# Antibody variants against (3R)-hydroxymyristoyl-[ACP] dehydratase

The target is (3R)-hydroxymyristoyl-[ACP] dehydratase from Pseudomonadota.

Target sequence: MNTTHYTIPLDHPTFAGHFPGSPILPGVVLLDLALQSIADANNIVFNQYTLNSVKFIHPARPGDVLTITHKHTDSGAIHFSINTASHQIASGSMTLTP

Starting antibody Fv, numbered sequentially along each chain: VH: QVQLQESGPGLVKPSETLSLTCTVSGFSVSRYWHHWVRQAPGKGLEWLGVINKYLVTYYNTPFTSRLTISVDTSKNQFSLKLSSVTAADTAVYYCARERFQAFDHWGQGTLVTVSS VL: EIVLTQSPDFQSVTPKEKVTITCRASQSVGIALHWYQQKPDQSPKLLIKHASTLNSGIPSRFSGSGSGTDFTLTINSLEAEDAATYYCQQTITSKATFGQGTKLEIK

Backbone model:
Amino acid sequence: MNTTHYTIPLDHPTFAGHFPGSPILPGVVLLDLALQSIADANNIVFNQYTLNSVKFIHPARPGDVLTITHKHTDSGAIHFSINTASHQIASGSMTLTP
Amino acid sequence: QVQLQESGPGLVKPSETLSLTCTVSGFSVSRYWHHWVRQAPGKGLEWLGVINKYLVTYYNTPFTSRLTISVDTSKNQFSLKLSSVTAADTAVYYCARERFQAFDHWGQGTLVTVSS
Amino acid sequence: EIVLTQSPDFQSVTPKEKVTITCRASQSVGIALHWYQQKPDQSPKLLIKHASTLNSGIPSRFSGSGSGTDFTLTINSLEAEDAATYYCQQTITSKATFGQGTKLEIK
């Protein structure tokens, strides 16, 4: 199982619009982090990907330390999970096409 | 093979604009966050600013009025302009790629001297 | 602004010895703290990311520990090639600041 850390910056550029007074990291940023973690860990230069499934479980907030893990499955899909020490933030599955 | 390389004039006159370009290869400039860092002779590392994959820039506070960082995706480059330079801006200038918040690749650095 | 203070500023060290360098943050940075090595006339090189994760290709004699405000870089059996300046860096904000540096020289 491959693991990457990301500490959500206190001033992430998306927080001004998402949401004033209650900053939450957008789901599209979480997916981008998972994608980048998978590509980097496998030395993949990819052109396309398919998001097979995703579930957003708990909001991720400024200063949260995200642990991003992934695991290859027999089908060739890659299962990913994004967690803090106390919560699961998101999980899903994607397939990368070189 | 991930590479970054700084280019630009090594000598700049006081009050003029220092202009540098970082050419990247082995990855697309649009996929990562890109930083400029400088080091005056005999001194420590000074972070200047960043342009991220969303084209948002952040600058170190002393430089907010003089610094512009931009990206040219068609040339796979990002650039730095520092206006109104003085001798205090003499330094080695580095470009660096950020991956998951760590600067995992740096250019070799280019010395810029500000002198009459 | 977050200030990183390294200690010591300078240390003369003997090969084969254990070396400890500290970095203290003026406010909590969680584990968003990274260590770089810079040899004379070279670019900085990433050693440790996220407080304790050894970067690929870095010898196992290097290790990092800490969280929050107090962090340590350890070189467990110093080699002559480890003579360099070491910098900590925080990225809890988009304005990534560095510590002042710790210079190690070989006795």
């Amino acid at each position: 199982m491959n693991t990457t850390h990301y500490t959500i910056p206190l001033d992430h550029p998306t927080f001004a619009g998402h949401f004033p007074g209650s900053p939450i990291l957008p789901g599209v940023v979480l997916l981008d982090l998972a994608l980048q973690s998978i590509a980097d860990a496998n030395n993949i230069v990819f052109n396309q990907y398919t998001l097979n499934s995703v579930k957003f479980i708990h909001p991720a907030r400024p200063g949260d330390v995200l642990t991003i893990t992934h695991k290859h499955t027999d089908s060739g899909a890659i299962h990913f999970s994004i967690n803090t020490a106390s919560h699961q933030i998101a999980s899903g599955s994607m397939t990368l096409t070189p | 093979q991930v590479q970054l390389q700084e280019s630009g004039p090594g000598l700049v006159k006081p009050s003029e604009t220092l202009s540098l370009t970082c050419t990247v290869s082995g990855f697309s400039v649009s996929r990562y966050w890109h930083h400029w860092v400088r080091q005056a002779p005999g001194k420590g590392l000074e972070w200047l600013g960043v342009i991220n994959k969303y084209l948002v820039t952040y600058y170190n506070t002393p430089f907010t009025s003089r610094l512009t960082i931009s990206v040219d995706t068609s040339k796979n480059q990002f650039s730095l302009k520092l206006s109104s330079v003085t001798a205090a801006d003499t330094a080695v200038y580095y470009c660096a790629r950020e991956r998951f918040q760590a600067f995992d690749h740096w250019g070799q650095g280019t010395l810029v001297t500000v002198s009459s | 602004e977050i200030v990183l203070t390294q200690s010591p500023d300078f240390q003369s060290v003997t090969p084969k010895e254990k070396v400890t360098i500290t970095c203290r943050a003026s406010q909590s940075v969680g584990i968003a703290l990274h260590w770089y090595q810079q040899k004379p006339d070279q670019s900085p090189k990433l050693l440790i990311k996220h407080a304790s994760t050894l970067n690929s290709g870095i010898p196992s004699r290097f290790s990092g520990s800490g969280s929050g405000t107090d962090f340590t870089l350890t070189i467990n059996s110093l080699e002559a090639e480890d003579a360099a300046t070491y910098y900590c860096q925080q990225t809890i904000t988009s304005k990534a600041t560095f510590g002042q540096g710790t210079k190690l020289e070989i006795k």

Every structure and every effect on binding described here is a computed prediction, not a measurement.

## 1. Light H50T

Does light H50T weaken or strengthen the grip on the target, with the starting design as the reference?

Prediction: It weakens the modelled grip. Light His50, in CDR-L2, rests against target His5 and hydrogen-bonds to its backbone. Threonine hardly reaches that residue, and light Ile31 loses contact with it too. The shorter side chain probably cannot span the gap to this strand.

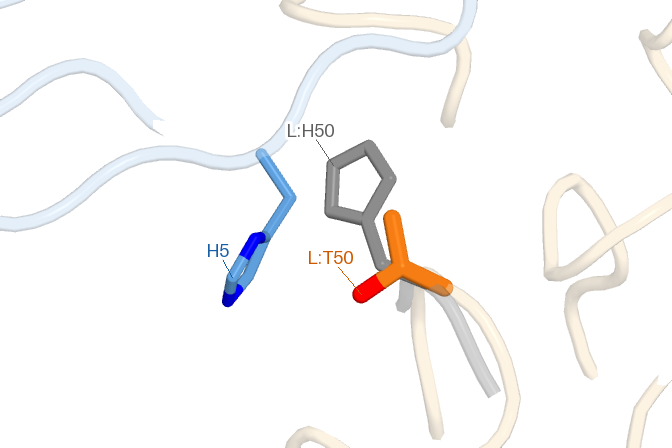
Light H50T beside target His5, with the old side chain in gray, the new one in orange and the target in blue. Here and below, any dashes link polar atoms that lie close in one sampled model; only those that persist from model to model count as bonds in the text.

## 2. Heavy K53G+F100W+Q101L

Should we expect heavy K53G+F100W+Q101L to boost binding?

Prediction: No, expect a steep decline. In the reference, heavy Lys53 forms a salt bridge with target Asp32, heavy Phe100 nestles among target Thr4, Tyr6, Leu33, Gln36 and Ser37, and heavy Gln101 hydrogen-bonds to the backbone of target Thr7. The mutant cannot be placed reliably. Lost polar bonds and an oversized ring are both plausible causes.

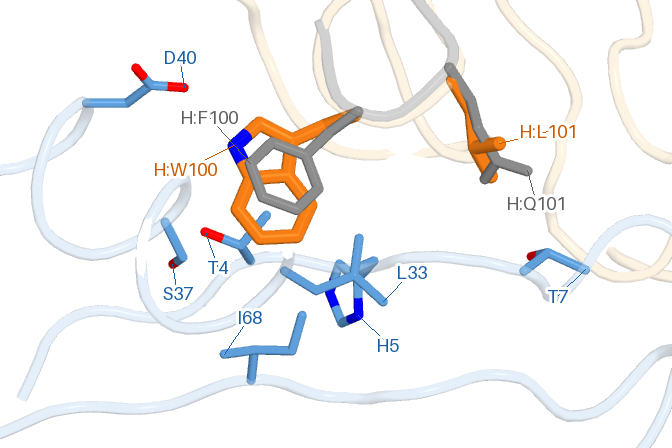
Heavy F100W and Q101L, laid onto the reference pose, among target residues including Thr4, Thr7, Leu33 and Ser37.

## 3. Heavy Q101H + light I92F+T93M

Is heavy Q101H + light I92F+T93M a gain or a loss for binding?

Prediction: Seemingly a large loss. Heavy Gln101 lies against target Tyr6 and Thr7, while light Ile92 and Thr93, in CDR-L3, both touch target Leu10. No dependable binding mode emerges for the mutant. Bulkier side chains may crowd this stretch, but no single replacement can be blamed.

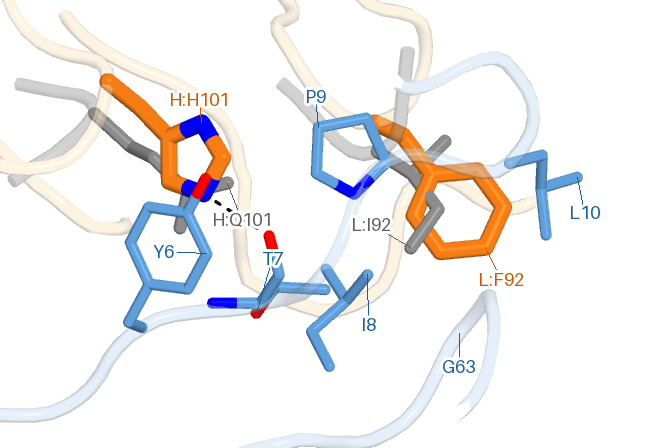
Light I92F and heavy Q101H, with target Tyr6 through Leu10 and Gly63.

## 4. Heavy V56Y+Y58M+Q101M

Would one anticipate heavy V56Y+Y58M+Q101M to bind less well than the reference?

Prediction: Yes, weaker binding is anticipated. In CDR-H2, heavy Tyr56 keeps valine's contact with target Pro13 and adds target Thr14. Both methionines lie against the target, but heavy Met58 loses the hydrogen bond to the backbone of target Asp11, and heavy Met101 the one to the backbone of target Thr7. The added packing apparently does not make up for those bonds.

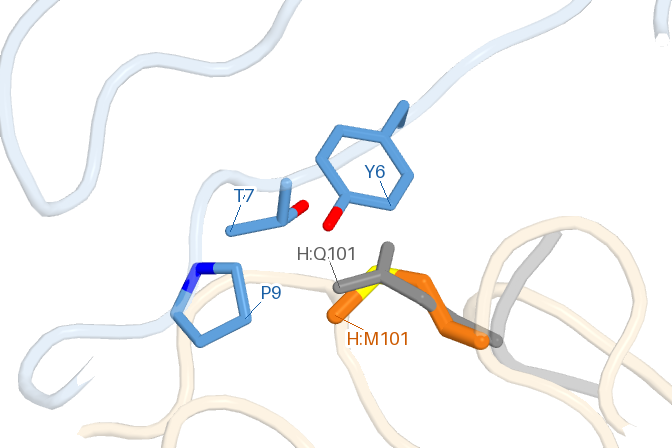
Heavy Q101M beside target Tyr6, Thr7 and Pro9.

## 5. Heavy Y32H+Q101F + light A32H

After heavy Y32H+Q101F + light A32H, does binding go down?

Prediction: Yes, computed binding goes down sharply. In the reference, heavy Tyr32 hydrogen-bonds to target Gln36, and both heavy Gln101 and light Ala32 touch target Thr7. The mutant's position on the target is uncertain. Two new rings near target Thr7 may be too much bulk, and phenylalanine cannot supply glutamine's hydrogen bond.

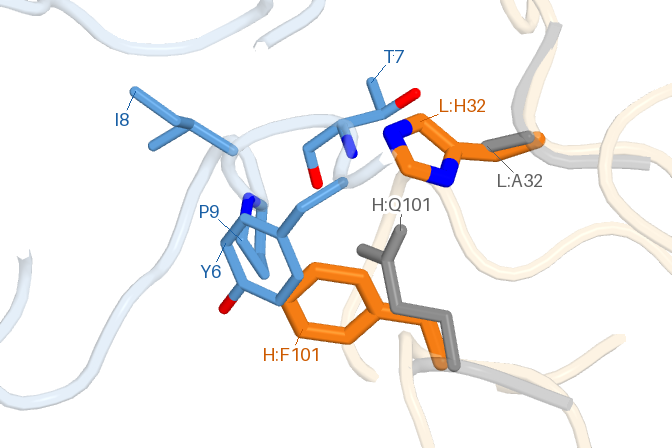
Heavy Q101F and light A32H, laid onto the reference pose, with target Tyr6 through Pro9.

## 6. Heavy Y32N+Y58K+Q101E

Does heavy Y32N+Y58K+Q101E confer improved recognition of the target?

Prediction: Yes, predicted recognition improves. Heavy Lys58 forms a salt bridge with target Asp11, where tyrosine bonded to the backbone. Heavy Glu101 keeps glutamine's contacts and adds a hydrogen bond to the side chain of target Thr7. Heavy Asn32, in CDR-H1, gives up the bond to target Gln36 and finds no stable partner.

Elsewhere, heavy Asn52 and Tyr54 gain contact with target Pro13 and Thr14, respectively. The new polar interactions may explain the gain, though this mutant alone cannot separate them. It becomes the reference, and all three replacements carry forward.

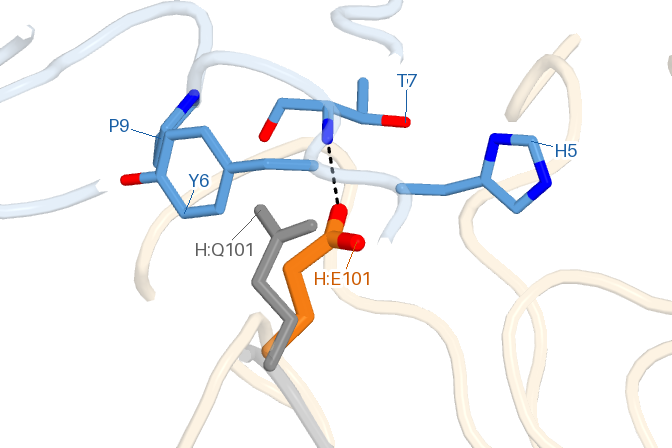
Heavy Q101E beside target His5, Tyr6, Thr7 and Pro9.

## 7. Heavy F100L+E101I + light I92W

Does heavy F100L+E101I + light I92W weaken or strengthen the grip?

Prediction: It greatly weakens the modelled grip. In CDR-H3, heavy Leu100 occupies phenylalanine's site but no longer reaches target Tyr6, and heavy Ile101 loses the hydrogen bonds to target Thr7. Light Trp92 keeps the backbone bond with target Leu10 and also touches target Thr7 and Gly63. The salt bridge from heavy Lys53 to target Asp32 disappears as well, suggesting a disturbance that spreads across the interface.

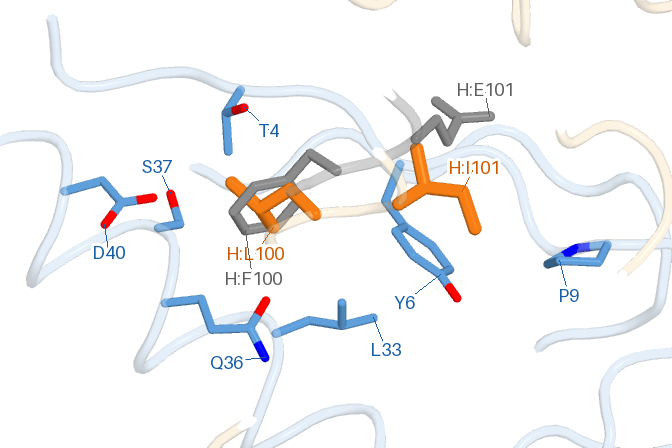
Heavy F100L and E101I among target residues including Tyr6, Pro9, Leu33 and Gln36.

## 8. Heavy K53I+R99E + light I31V

Should we expect heavy K53I+R99E + light I31V to boost binding?

Prediction: No, expect a decline. Heavy Ile53 loses the salt bridge to target Asp32. Heavy Glu99 still hydrogen-bonds to target Gln36, but puts a negative charge near target Asp40, arginine's former salt-bridge partner. Light Val31 preserves the contact with target Val65. A poorer charge match with the target's acidic helix is the likeliest explanation.

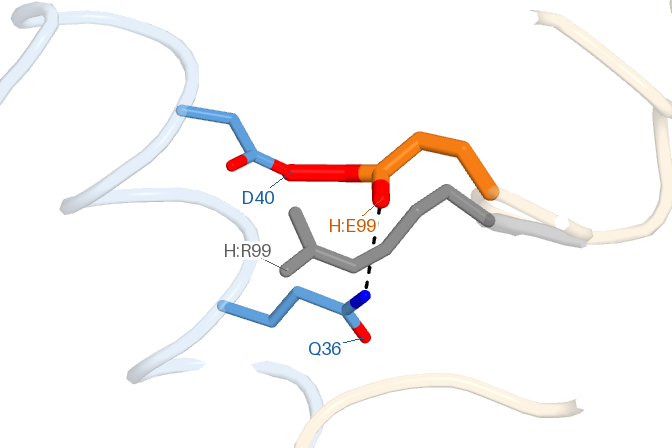
Heavy R99E beside target Gln36 and Asp40.

## 9. Heavy K58Y

Is heavy K58Y a gain or a loss for binding?

Prediction: Seemingly a loss. Restoring tyrosine trades the salt bridge with target Asp11 for packing and a hydrogen bond to its backbone. Heavy Asn52 also loses touch with target Pro13. This mutant isolates one replacement from mutant 6 and supports a contribution from lysine, probably through its charge.

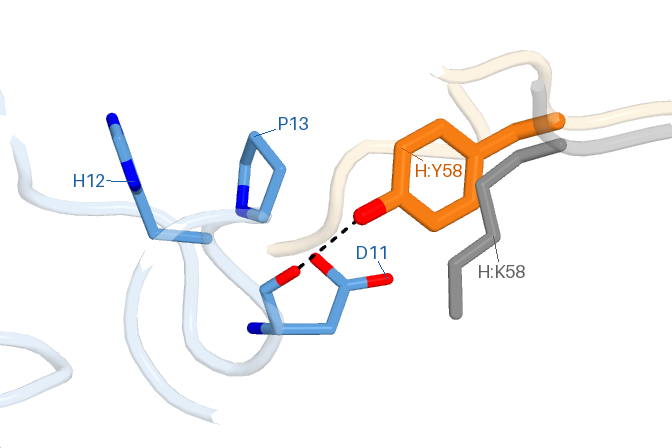
Heavy K58Y beside target Asp11, His12 and Pro13.

## 10. Light A32L

Would one anticipate light A32L to bind less well than the reference?

Prediction: Yes, far weaker binding is anticipated. Light Ala32, in CDR-L1, sits directly against target Thr7. With leucine there, no trustworthy complex is predicted. A space that suits a methyl group may be too tight for a larger, branched side chain.

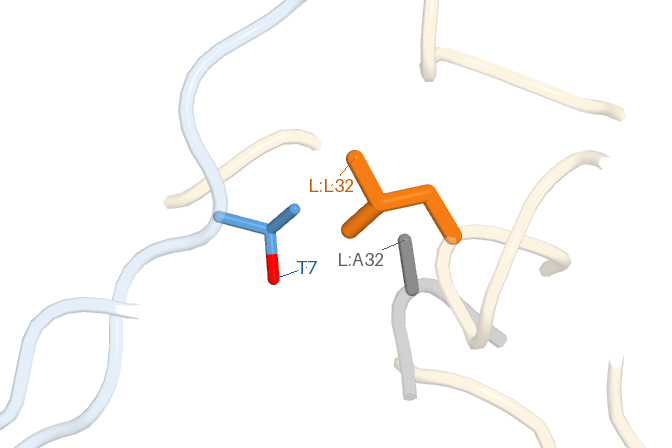
Light A32L beside target Thr7.

## 11. Light A32Q

After light A32Q, does binding go down?

Prediction: Yes, computed binding drops a long way. Glutamine takes alanine's place next to target Thr7, and again the antibody cannot be placed with confidence. Since polar glutamine and nonpolar leucine both fare badly, size seems to be the problem. That also fits mutant 5, which has histidine here.

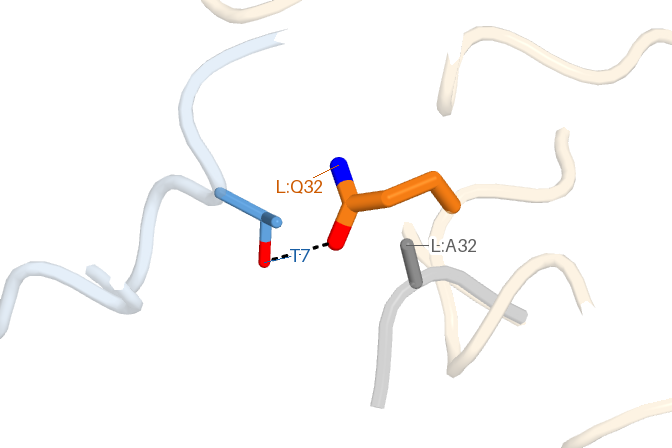
Light A32Q beside target Thr7.

## 12. Light S94R

Does light S94R confer improved recognition of the target?

Prediction: No; predicted recognition is essentially unaffected. Light Ser94, in CDR-L3, hydrogen-bonds to target Asp11 through both backbone and side chain. Arginine keeps the backbone bond, adds a salt bridge to that aspartate and touches target Pro13. However, heavy Asn52 and Tyr54 lose contacts around target Pro13 and Thr14, so gains and losses may cancel. The reference keeps serine.

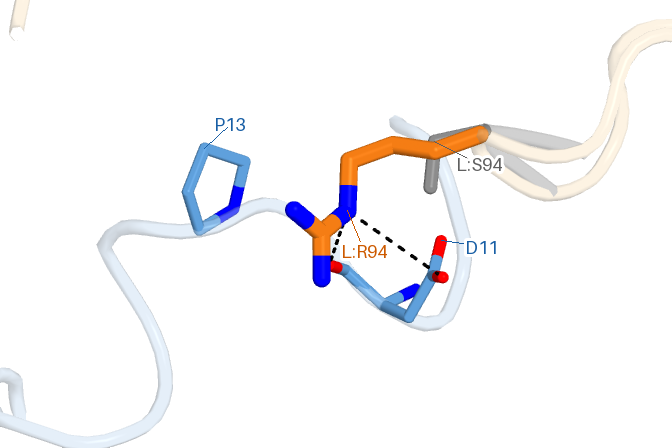
Light S94R beside target Asp11 and Pro13.

## 13. Heavy K53N

Does heavy K53N weaken or strengthen the grip?

Prediction: It weakens the modelled grip. Heavy Lys53, in CDR-H2, pairs with target Asp32, whereas the shorter, neutral asparagine only grazes it. Heavy Asn52 and Tyr54 also slip off target Pro13. In line with mutant 8, this suggests that the position needs a positive charge with enough reach.

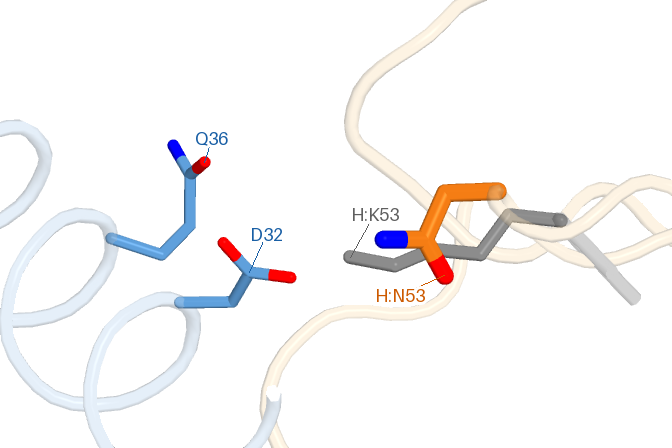
Heavy K53N beside target Asp32 and Gln36.

## 14. Light I92W

Should we expect light I92W to boost binding?

Prediction: No, expect a large decline. Light Ile92 leans on target Leu10, and their backbones share a hydrogen bond. Tryptophan alone leaves the binding mode unresolved. Mutants 3 and 7 also carry aromatic rings here and fare badly, so this close approach may tolerate little extra bulk, even where the backbone bond survives.

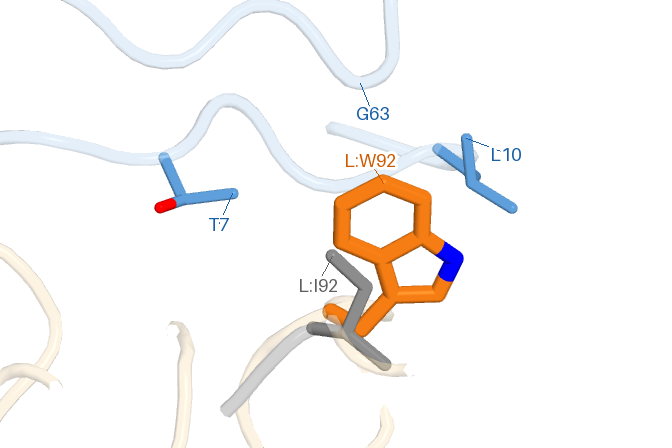
Light I92W beside target Thr7, Leu10 and Gly63.

## 15. Light T53N

Is light T53N a gain or a loss for binding?

Prediction: Seemingly a large loss. Threonine and asparagine at this CDR-L2 position both make only glancing contact with target His5. Elsewhere, heavy Tyr54 loses target Pro13 and picks up target Val29. These contacts do not explain so large an effect.

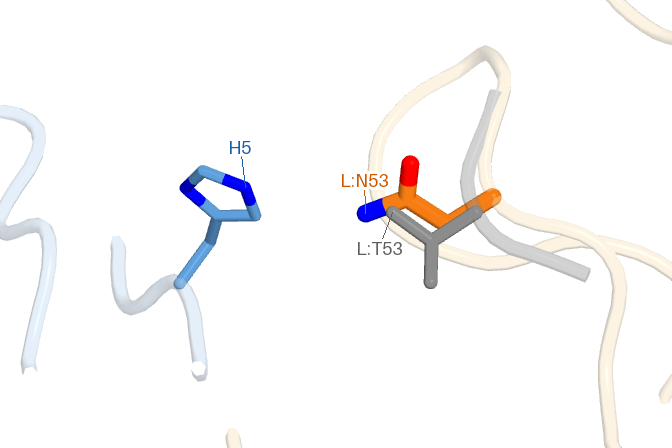
Light T53N beside target His5.

## 16. Heavy Y54F+V56T+K58L

Would one anticipate heavy Y54F+V56T+K58L to bind less well than the reference?

Prediction: Yes, much weaker binding is anticipated. Heavy Tyr54 covers target His12, Pro13 and Thr14, whereas phenylalanine merely brushes target Val29. Heavy Thr56 maintains the contact with target Pro13, but heavy Leu58 loses the salt bridge to target Asp11. CDR-H2 thus gives up both packing and a charge pair, which together may account for the drop.

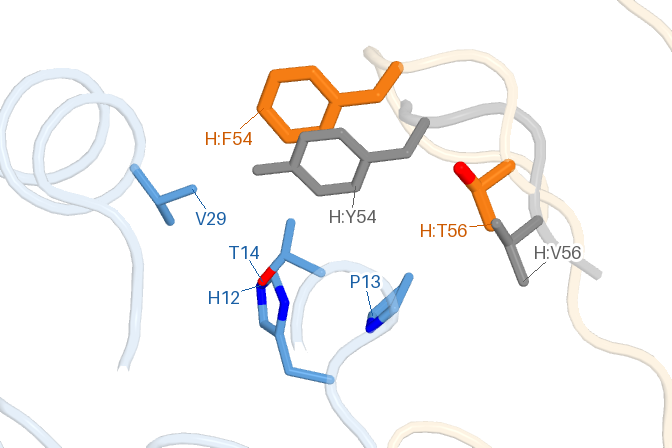
Heavy Y54F and V56T, with target His12, Pro13, Thr14 and Val29.

## 17. Light K95R

After light K95R, does binding go down?

Prediction: No, computed binding stays about level. Neither lysine nor arginine makes lasting contact with the target from this CDR-L3 position, and the charge is conserved, which probably explains the indifference. The reference keeps lysine.

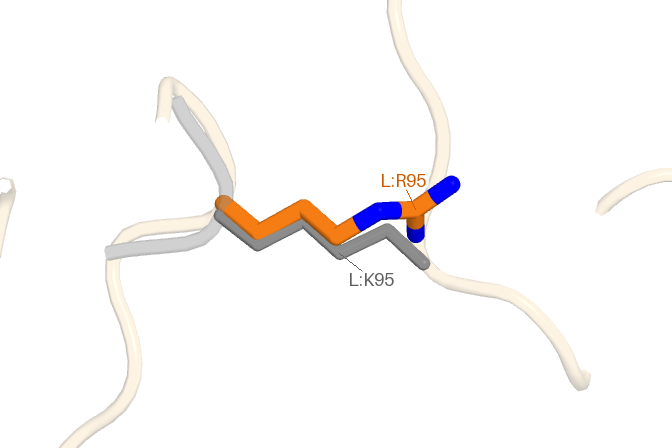
Light K95R, with no target residue close enough to be drawn.

## 18. Heavy E101N

Does heavy E101N confer improved recognition of the target?

Prediction: Yes, predicted recognition improves. Heavy Asn101 still lies against target Tyr6 and Thr7 and bonds to the latter's backbone, although glutamate's bond to the threonine side chain is gone. The contacts alone do not explain the gain; a shorter, neutral group may sit more comfortably against the strand. This mutant becomes the reference.

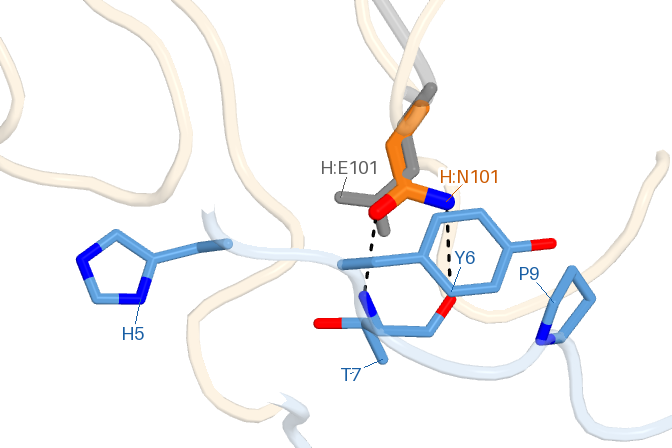
Heavy E101N beside target His5, Tyr6, Thr7 and Pro9.

## The best design and what the predictions favor

Mutant 18 is the best design overall. It differs from the start by heavy Y32N+Y58K+Q101N and is predicted to bind far better, with a confidently modelled interface.

Final sequence: VH: QVQLQESGPGLVKPSETLSLTCTVSGFSVSRNWHHWVRQAPGKGLEWLGVINKYLVTKYNTPFTSRLTISVDTSKNQFSLKLSSVTAADTAVYYCARERFNAFDHWGQGTLVTVSS VL: EIVLTQSPDFQSVTPKEKVTITCRASQSVGIALHWYQQKPDQSPKLLIKHASTLNSGIPSRFSGSGSGTDFTLTINSLEAEDAATYYCQQTITSKATFGQGTKLEIK

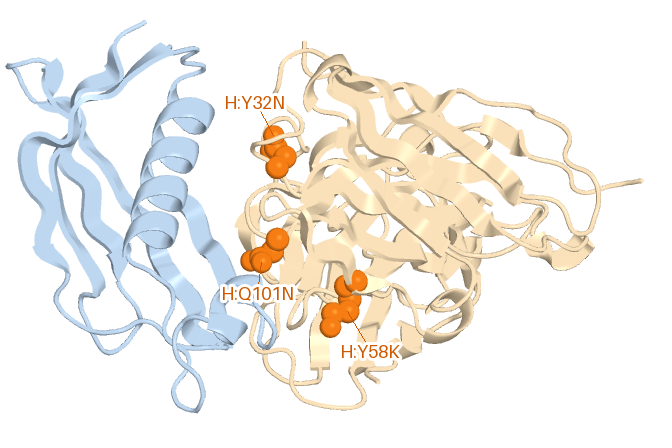
The whole final complex, with the target in pale blue, the binder in pale orange and the side chains that differ from the start as orange spheres.

The predictions favor positive charges opposite the target's aspartates: heavy Lys58 at target Asp11, heavy Lys53 at target Asp32 and heavy Arg99 at target Asp40. Single replacements support both lysines, while the arginine is tested only in combination. An extra positive charge at target Asp11, from light position 94, brings no net benefit.

Along the target's first strand and the loop after it, they favor hydrogen bonds to the backbone, made by light His50, the main chain of light Ile92 and a compact polar side chain at heavy position 101, where asparagine does best. For packing, they favor heavy Phe100 between strand and helix, and heavy Tyr54 over target His12 to Thr14, although neither is replaced on its own.

The predictions argue against enlarging light Ala32, putting an aromatic ring at light position 92, or making light H50T or T53N. Every mutant with a nonpolar side chain at heavy position 101 also fares worse, though always alongside other replacements. Overall, this target appears to want matched charges, backbone hydrogen bonds and side chains small enough to allow a close approach.